# Minibinder mutations against a DUF6252 family protein

The target is a DUF6252 family protein from Xanthomarina gelatinilytica.

Target sequence: MKKILILVLILNFACSNDDITEIQNNGTGGISCLVNGQVLKPKTNSVFGPSTQYFKIYDDQGITYINVGFYNKNSNSEWKIVDIYIPNIEYRDSITNQINSLVGTYNLKENNGTNSYGTYDINVLDNFPTYTTTENHNGELKIDYHDIDNFIVSGTFWFNAVDENGEIVEIREGRFDKEINN

Starting binder sequence: SNPLDPTIVYLFFLAKHTKDPELSARYRAYARELERYKDSAEIDEEIKAVLREIFAIMDKYPFSPGLPSEEDAERLLRLARELARLARERSQ

The predicted pose of the binder on its target:
Amino acid sequence: MKKILILVLILNFACSNDDITEIQNNGTGGISCLVNGQVLKPKTNSVFGPSTQYFKIYDDQGITYINVGFYNKNSNSEWKIVDIYIPNIEYRDSITNQINSLVGTYNLKENNGTNSYGTYDINVLDNFPTYTTTENHNGELKIDYHDIDNFIVSGTFWFNAVDENGEIVEIREGRFDKEINN
Amino acid sequence: SNPLDPTIVYLFFLAKHTKDPELSARYRAYARELERYKDSAEIDEEIKAVLREIFAIMDKYPFSPGLPSEEDAERLLRLARELARLARERSQ
Repeated sequence: MKKILILVLILNFACSNDDITEIQNNGTGGISCLVNGQVLKPKTNSVFGPSTQYFKIYDDQGITYINVGFYNKNSNSEWKIVDIYIPNIEYRDSITNQINSLVGTYNLKENNGTNSYGTYDINVLDNFPTYTTTENHNGELKIDYHDIDNFIVSGTFWFNAVDENGEIVEIREGRFDKEINN
Repeated sequence: SNPLDPTIVYLFFLAKHTKDPELSARYRAYARELERYKDSAEIDEEIKAVLREIFAIMDKYPFSPGLPSEEDAERLLRLARELARLARERSQ
């Protein structure tokens, strides 16, 4: 009994195709992470739908911010969404209009209107928890590589996040390798 | 998978994260109306055309509290209204 159970566990683990993605610094690595120790990757069962992963730079009247994240659609009623928001970025130099390097470290903490922060949503239609970084449950996004001419960014992230009930999620070993706005 | 689900999920997401209670209620109302018809509506090319426009907004403003501009929010609401009308008609 115990030996059969151990073998079944080993076979299940060995048959998993949930390998975390690798950074290649060419925009093809995508985005993935561990959620409470389990691999989460972009997933959808349809080519008809919105993009599953993104590194978006939005410029609203001189205020620039970044959204980077992905979703995993497990079923029609269960979506898992990892997102990081970085406000107040000077993407273009105000005098030269040249693109600045984004390479740097961005602390993820309380959403107070000026901080960067992370979220994890489990989106079961109409009723879903949202986990958000706070001062006490925080993290980091690090952009290690930015090819300005080809609009490629790569880096890593991790964070803790907490919901309204005090439940905590741990996002670990986050990585991204994406084309900006694609 | 149901082609209306991404839009329904997005509208509920926006309703939760939008501070303006009137706008939040509008998002939620359309999400609930689409939910009513999602299992019965036939998904034709007219519905798909509206969905493509909605997906373009979702691609511009992904699942993040960085919310759509006022102009794009109003465009989304017009598209959601049209989608709900079509879904209702295609359910019978």

All structures and binding effects described here are computed, and none has been measured.

## Variant 1

Mutating binder lysine 38 to tyrosine and leucine 51 to lysine leaves predicted affinity about unchanged. Position 38, in helix 2, has no lasting target contact with either side chain. In helix 3, Leu51 rests against target Phe48 and Lys51 does not, so this hydrophobic contact may be dispensable. The starting sequence remains the working design.

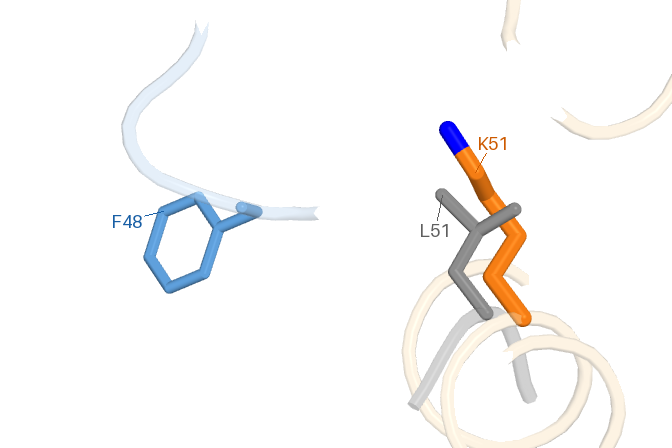
Leucine 51 to lysine near target Phe48, with the old side chain gray, the new one orange and target residues blue. The close-ups each come from a single predicted structure, whose polar contacts are dashed; the text counts only contacts that most of the models share.

## Variant 2

Changing binder lysine 48 to aspartate and tyrosine 61 to methionine is predicted to diminish binding sharply. Lys48, in helix 3, lies against target Phe48, while the loop residue Tyr61 only grazes target Tyr65. Aspartate lacks the long aliphatic stem that lets lysine cover a ring, which could matter. However, the variant has no reliable modelled pose, so the cause is uncertain. Neither mutation is kept.

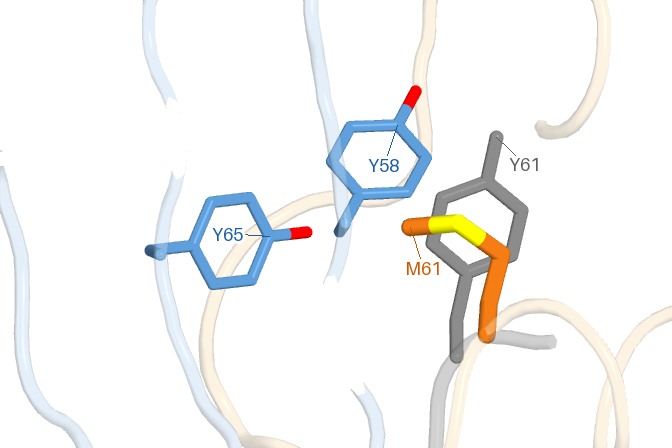
Tyrosine 61 to methionine near target Tyr58 and Tyr65, with the variant superimposed on the earlier design's pose.

## Variant 3

With binder lysine 16 changed to arginine and arginine 32 to asparagine, predicted affinity is far lower. In the working design, Lys16 in helix 1 hydrogen-bonds to target Thr130 and the backbone of target Phe128. Arg32 in helix 2 forms a salt bridge with target Asp126, which a short, neutral asparagine cannot do. The variant cannot be placed on the target with confidence, leaving each mutation's role unclear, and it is discarded.

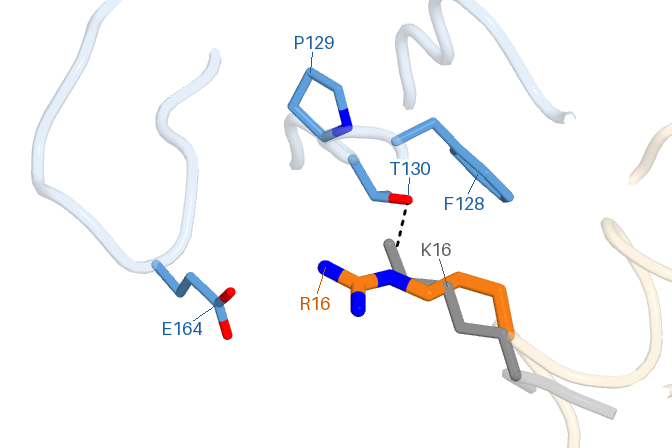
Lysine 16 to arginine, shown with target Phe128, Pro129, Thr130 and Glu164.

## Variant 4

Binder leucine 67 to alanine is predicted to boost binding. Leu67, in the loop after helix 3, makes no consistent target contact, whereas Ala67 sits against target Tyr58. Binder Ser64 trades its hydrogen bonds with target Asn67 and Asp83 for one with Tyr58, suggesting that the loop settles differently. Farther away, binder Ser1 gains a hydrogen bond to target Lys73, and binder Lys16 loses its bond to target Thr130. This variant becomes the working design.

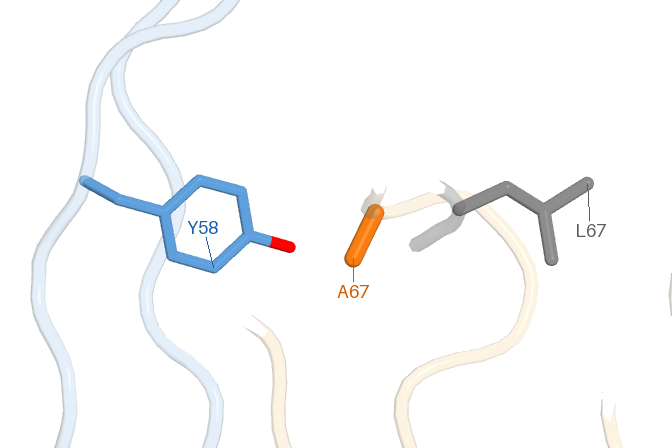
Leucine 67 to alanine beside target Tyr58.

## Variant 5

The pairing of binder histidine 17 to arginine with phenylalanine 55 to tyrosine is computed to be strongly unfavorable. In helix 1, His17 hydrogen-bonds to target Asp121 and touches target Thr130; Arg17 makes a salt bridge with Asp121 but leaves Thr130. In helix 3, Tyr55 retains the packing of Phe55 on target Phe48, Gly49 and Pro50, adding a hydrogen bond to the Phe48 backbone. Binder Phe12 and Phe13 lose contacts, so the new polar interactions may come at the expense of helix 1 packing. The working design stands.

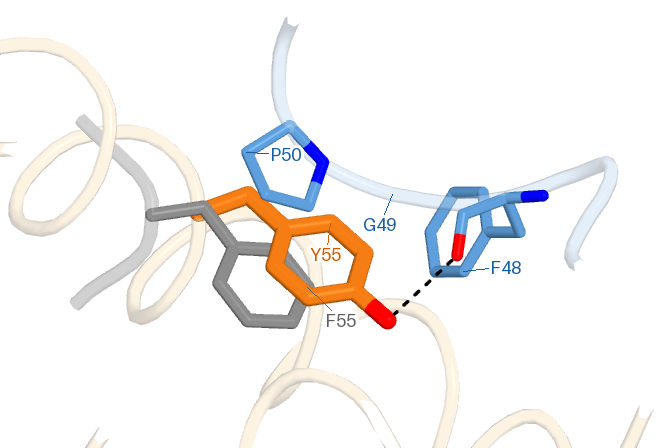
Phenylalanine 55 to tyrosine at target Phe48, Gly49 and Pro50.

## Variant 6

Predicted affinity is lower when binder arginine 28 goes to lysine and lysine 60 to phenylalanine. Arg28, in helix 2, forms a salt bridge with target Asp126 that Lys28 fails to keep despite its equal charge, perhaps for want of arginine's reach and forked tip. Position 60, in helix 3, merely brushes target Tyr58 before and target Lys56 after. Both mutations are dropped.

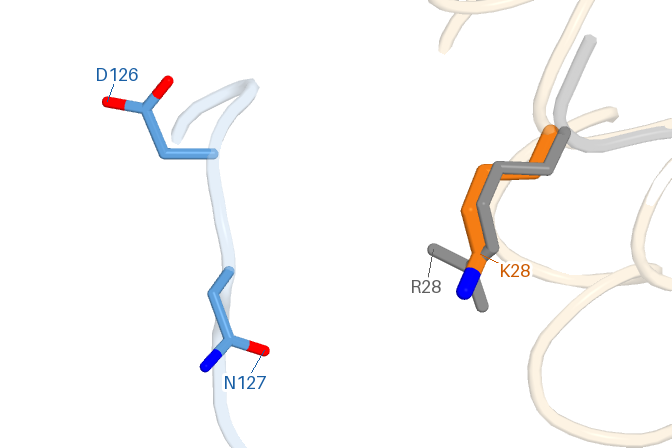
Arginine 28 to lysine near target Asp126 and Asn127.

## Variant 7

Binder proline 68 to lysine, together with serine 69 to alanine, is computed to be roughly neutral. The original loop residues have little or no target contact, while both replacements hydrogen-bond through the backbone to target Asp60. Elsewhere, binder Asp59 loses a hydrogen bond to target Ser51, possibly offsetting any gain. The working design stays as it is.

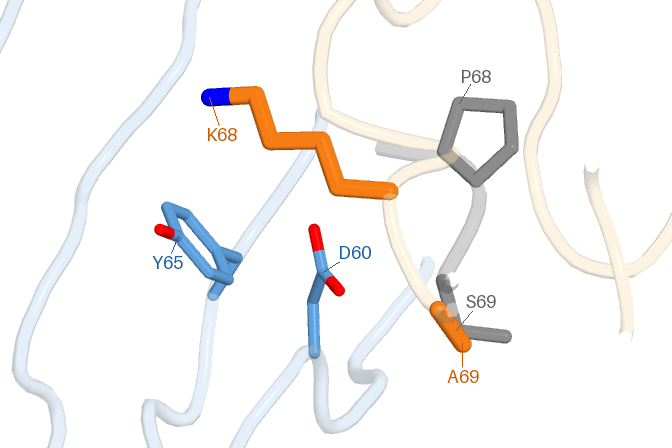
Proline 68 to lysine and serine 69 to alanine, with target Asp60 and Tyr65.

## Variant 8

Mutating binder alanine 56 to glutamate and alanine 67 back to leucine is predicted to diminish binding greatly. Position 56, in helix 3, stays off the target in both forms. Restoring Leu67 removes the contact with target Tyr58, and helix 1 contacts also shift. This agrees with the earlier preference for alanine over leucine, though Glu56 may contribute. Neither mutation is carried forward.

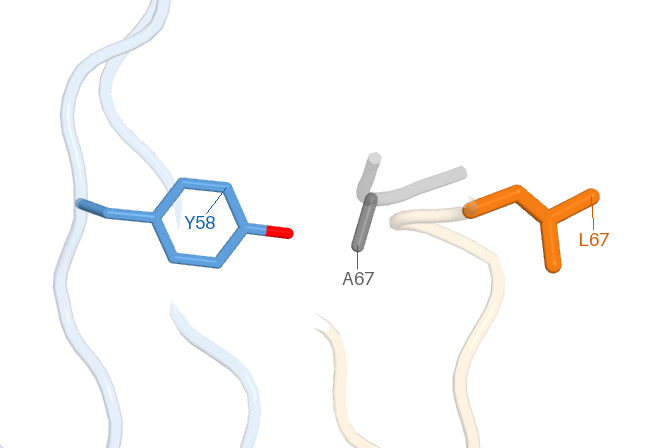
Alanine 67 to leucine near target Tyr58.

## Variant 9

Binder glutamate 35 to lysine makes little difference to predicted affinity. Glu35, in helix 2, just skims target Leu125, and Lys35 has no stable partner. The position seems peripheral enough to tolerate a charge reversal. The hydrogen bond from binder Ser1 to target Lys73 also disappears at no evident cost. The working design retains Glu35.

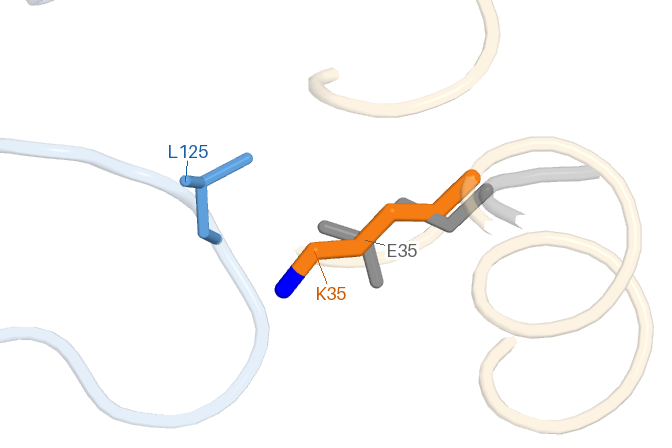
Glutamate 35 to lysine near target Leu125.

## Variant 10

Changing binder phenylalanine 12 to serine and lysine 16 to tryptophan is computed to be highly unfavorable. Both lie in helix 1. Phe12 covers target Leu125 and Asp126, and the small, polar serine reaches neither. Trp16 packs on target Phe128 as lysine does and hydrogen-bonds to its backbone, but carries no charge. Binder Arg28 also loses its salt bridge with Asp126, so a looser hold on this target loop is a plausible explanation. The variant is set aside.

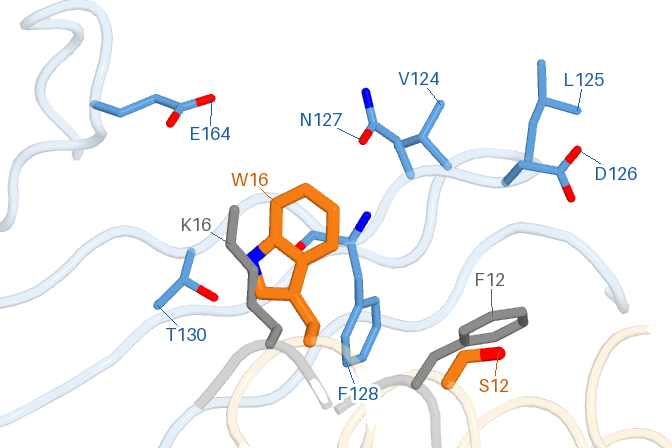
Lysine 16 to tryptophan and phenylalanine 12 to serine, with target residues including Leu125, Asp126, Phe128 and Glu164.

## Variant 11

Binder arginine 28 to serine is predicted to diminish binding. Ser28 cannot replace the salt bridge to target Asp126, and binder Arg32 and Phe12 lose their contacts with that aspartate too. This single mutation suggests that Arg28 anchors a cluster of interactions, consistent with the result for lysine. Arg28 stays in the working design.

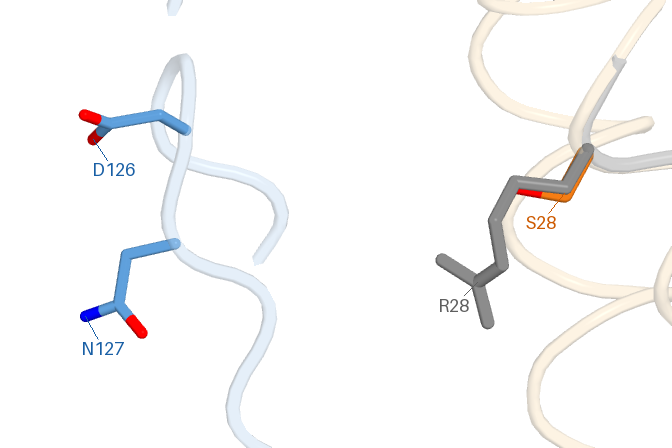
Arginine 28 to serine near target Asp126 and Asn127.

## Variant 12

With binder lysine 38 mutated to arginine and methionine 58 to glutamine, predicted affinity is higher. Arg38 comes into slight contact with target Asn76, where lysine has no partner. In helix 3, Gln58 lies against target Pro50 just as methionine does, but with a polar tip. These small differences do not explain the gain or show which mutation supplies it. Both enter the working design.

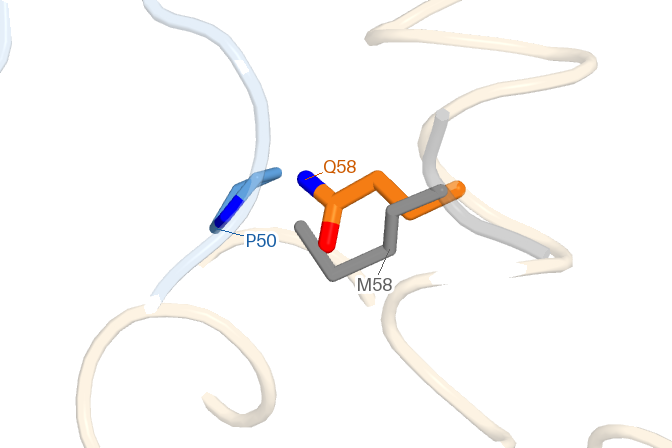
Methionine 58 to glutamine beside target Pro50.

## Variant 13

For binder asparagine 2 to histidine plus phenylalanine 55 to tryptophan, predicted affinity is much lower. At the N-terminus, His2 gives up only a faint contact with target Asn76. Trp55 still meets target Phe48, Gly49 and Pro50, but binder Phe12 comes off target Asp126 and binder Phe13 changes partners. The larger ring may alter how the whole binder sits, although it is not tested alone. Neither mutation is adopted.

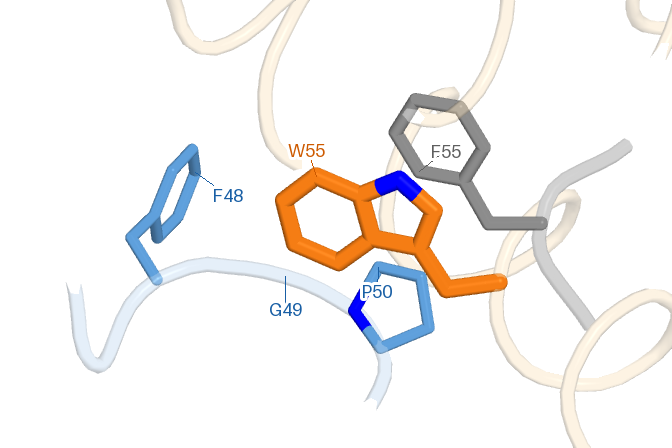
Phenylalanine 55 to tryptophan at target Phe48, Gly49 and Pro50.

## Variant 14

Binder serine 1 to leucine, combined with phenylalanine 55 to methionine, is predicted to diminish binding severely. Leu1 exchanges serine's hydrogen bond to target Lys73 for packing on target Asn45. Met55 keeps contact with target Phe48 and Gly49 but not Pro50, which binder Pro6 also leaves. A flexible chain may cover this target loop less well than a flat ring. The working design is unchanged.

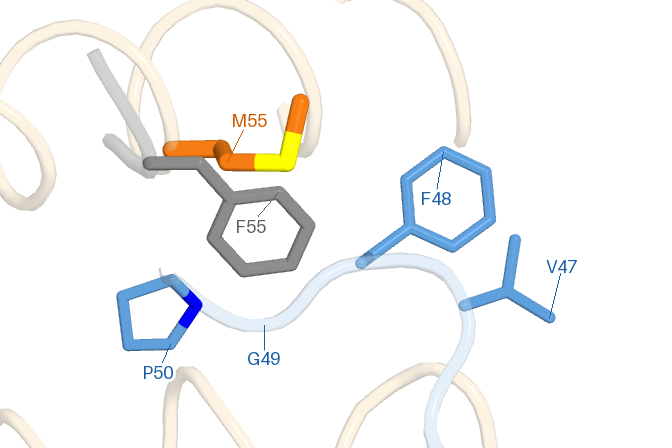
Phenylalanine 55 to methionine, with target Val47, Phe48, Gly49 and Pro50.

## Variant 15

Mutating binder tyrosine 30 to leucine and alanine 67 to phenylalanine is computed to be favorable. Position 30, in helix 2, has no regular target contact in either form. Phe67 meets target Tyr58 more lightly than alanine does, so the contacts do not account for the gain. Evidently position 67 need not be small. Both mutations join the working design.

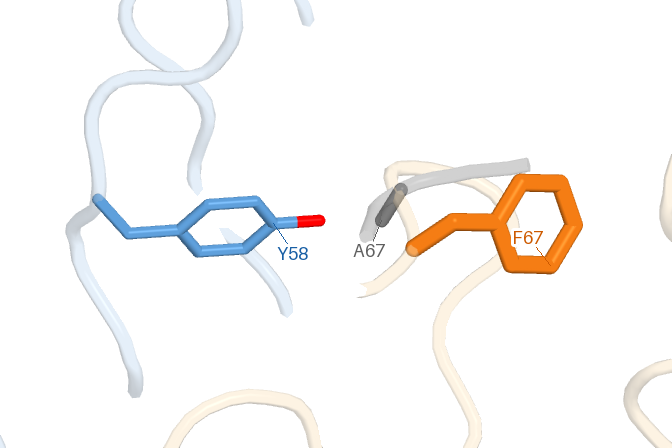
Alanine 67 to phenylalanine near target Tyr58.

## Variant 16

Predicted affinity is far lower with binder valine 9 changed to phenylalanine and proline 65 to phenylalanine. In helix 1, Val9 fits against target Trp79 and Val124; Phe9 keeps Trp79 but trades Val124 for target Lys73. In the loop, Phe65 adds target Tyr117 to proline's contact with target Tyr85. Binder Pro3, Pro6 and Phe12 each lose a contact, suggesting that the added bulk displaces helix 1. The variant is not kept.

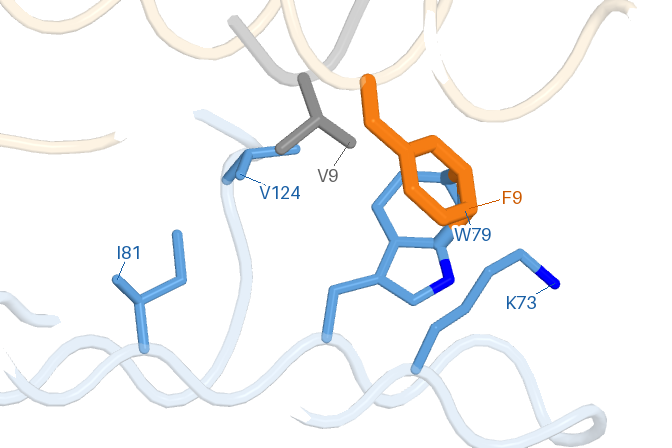
Valine 9 to phenylalanine among target Lys73, Trp79, Ile81 and Val124.

## Variant 17

Binder arginine 52 to proline is computed to be unfavorable. Arg52 lies against target Phe48, a contact that Pro52 lacks, and binder Pro3 and Leu51 also come away from that ring. Proline has no backbone NH and probably distorts helix 3, besides removing a long side chain. The working design keeps Arg52.

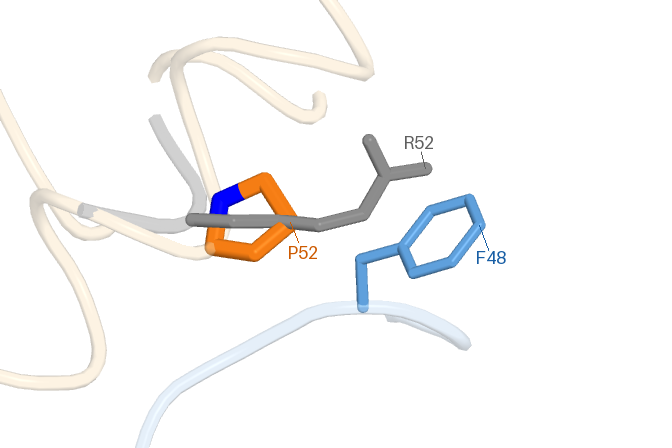
Arginine 52 to proline near target Phe48.

## The final design and what the target favors

Variant 15 is the best design overall, with a confidently modelled interface and much higher predicted affinity than the start. It carries tyrosine 30 to leucine, lysine 38 to arginine, methionine 58 to glutamine and leucine 67 to phenylalanine.

Final binder sequence: SNPLDPTIVYLFFLAKHTKDPELSARYRALARELERYRDSAEIDEEIKAVLREIFAIQDKYPFSPGFPSEEDAERLLRLARELARLARERSQ

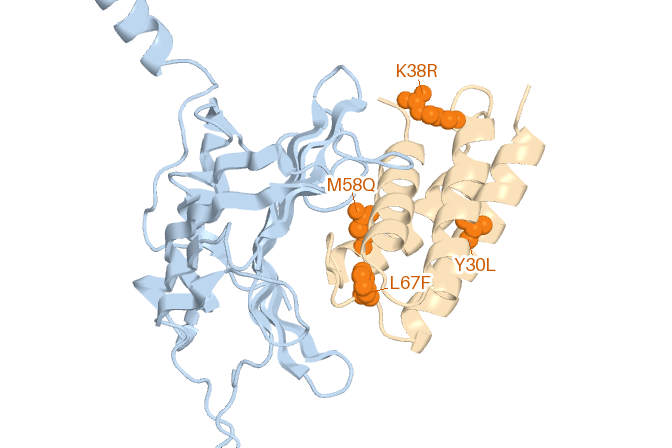
The final complex, with the target pale blue, the binder pale orange and side chains that differ from the start as orange spheres.

The predictions favor preserving the binder's hold on two target loops. Around target Asp126, they favor binder Arg28 and Arg32 for salt bridges and Phe12 for packing, with the clearest evidence for Arg28. Nearby, binder Lys16 engages target Phe128 and Glu164, and binder His17 hydrogen-bonds to target Asp121. On the target's Phe48 to Pro50 loop, they favor binder Phe55, flanked by the long side chains of Lys48 and Arg52. Variants with tyrosine, tryptophan or methionine at 55 all have far lower predicted affinity, though each carries a second mutation.

The target's aromatic strands are met by compact binder Pro6 and Val9 on Trp79, and by binder Phe63 on Tyr71, Trp79 and Ile81. Binder Asp59 and Ser64 add hydrogen bonds to target Ser51 and Tyr58, respectively. Binder positions 35, 38, 51, 68 and 69 appear tolerant.

The predictions argue against replacing binder Arg28, placing proline at 52 or returning to leucine at 67, and more tentatively against extra bulk at 9 or 65. They also caution against adding a hydrogen bond or salt bridge when it costs the surrounding packing.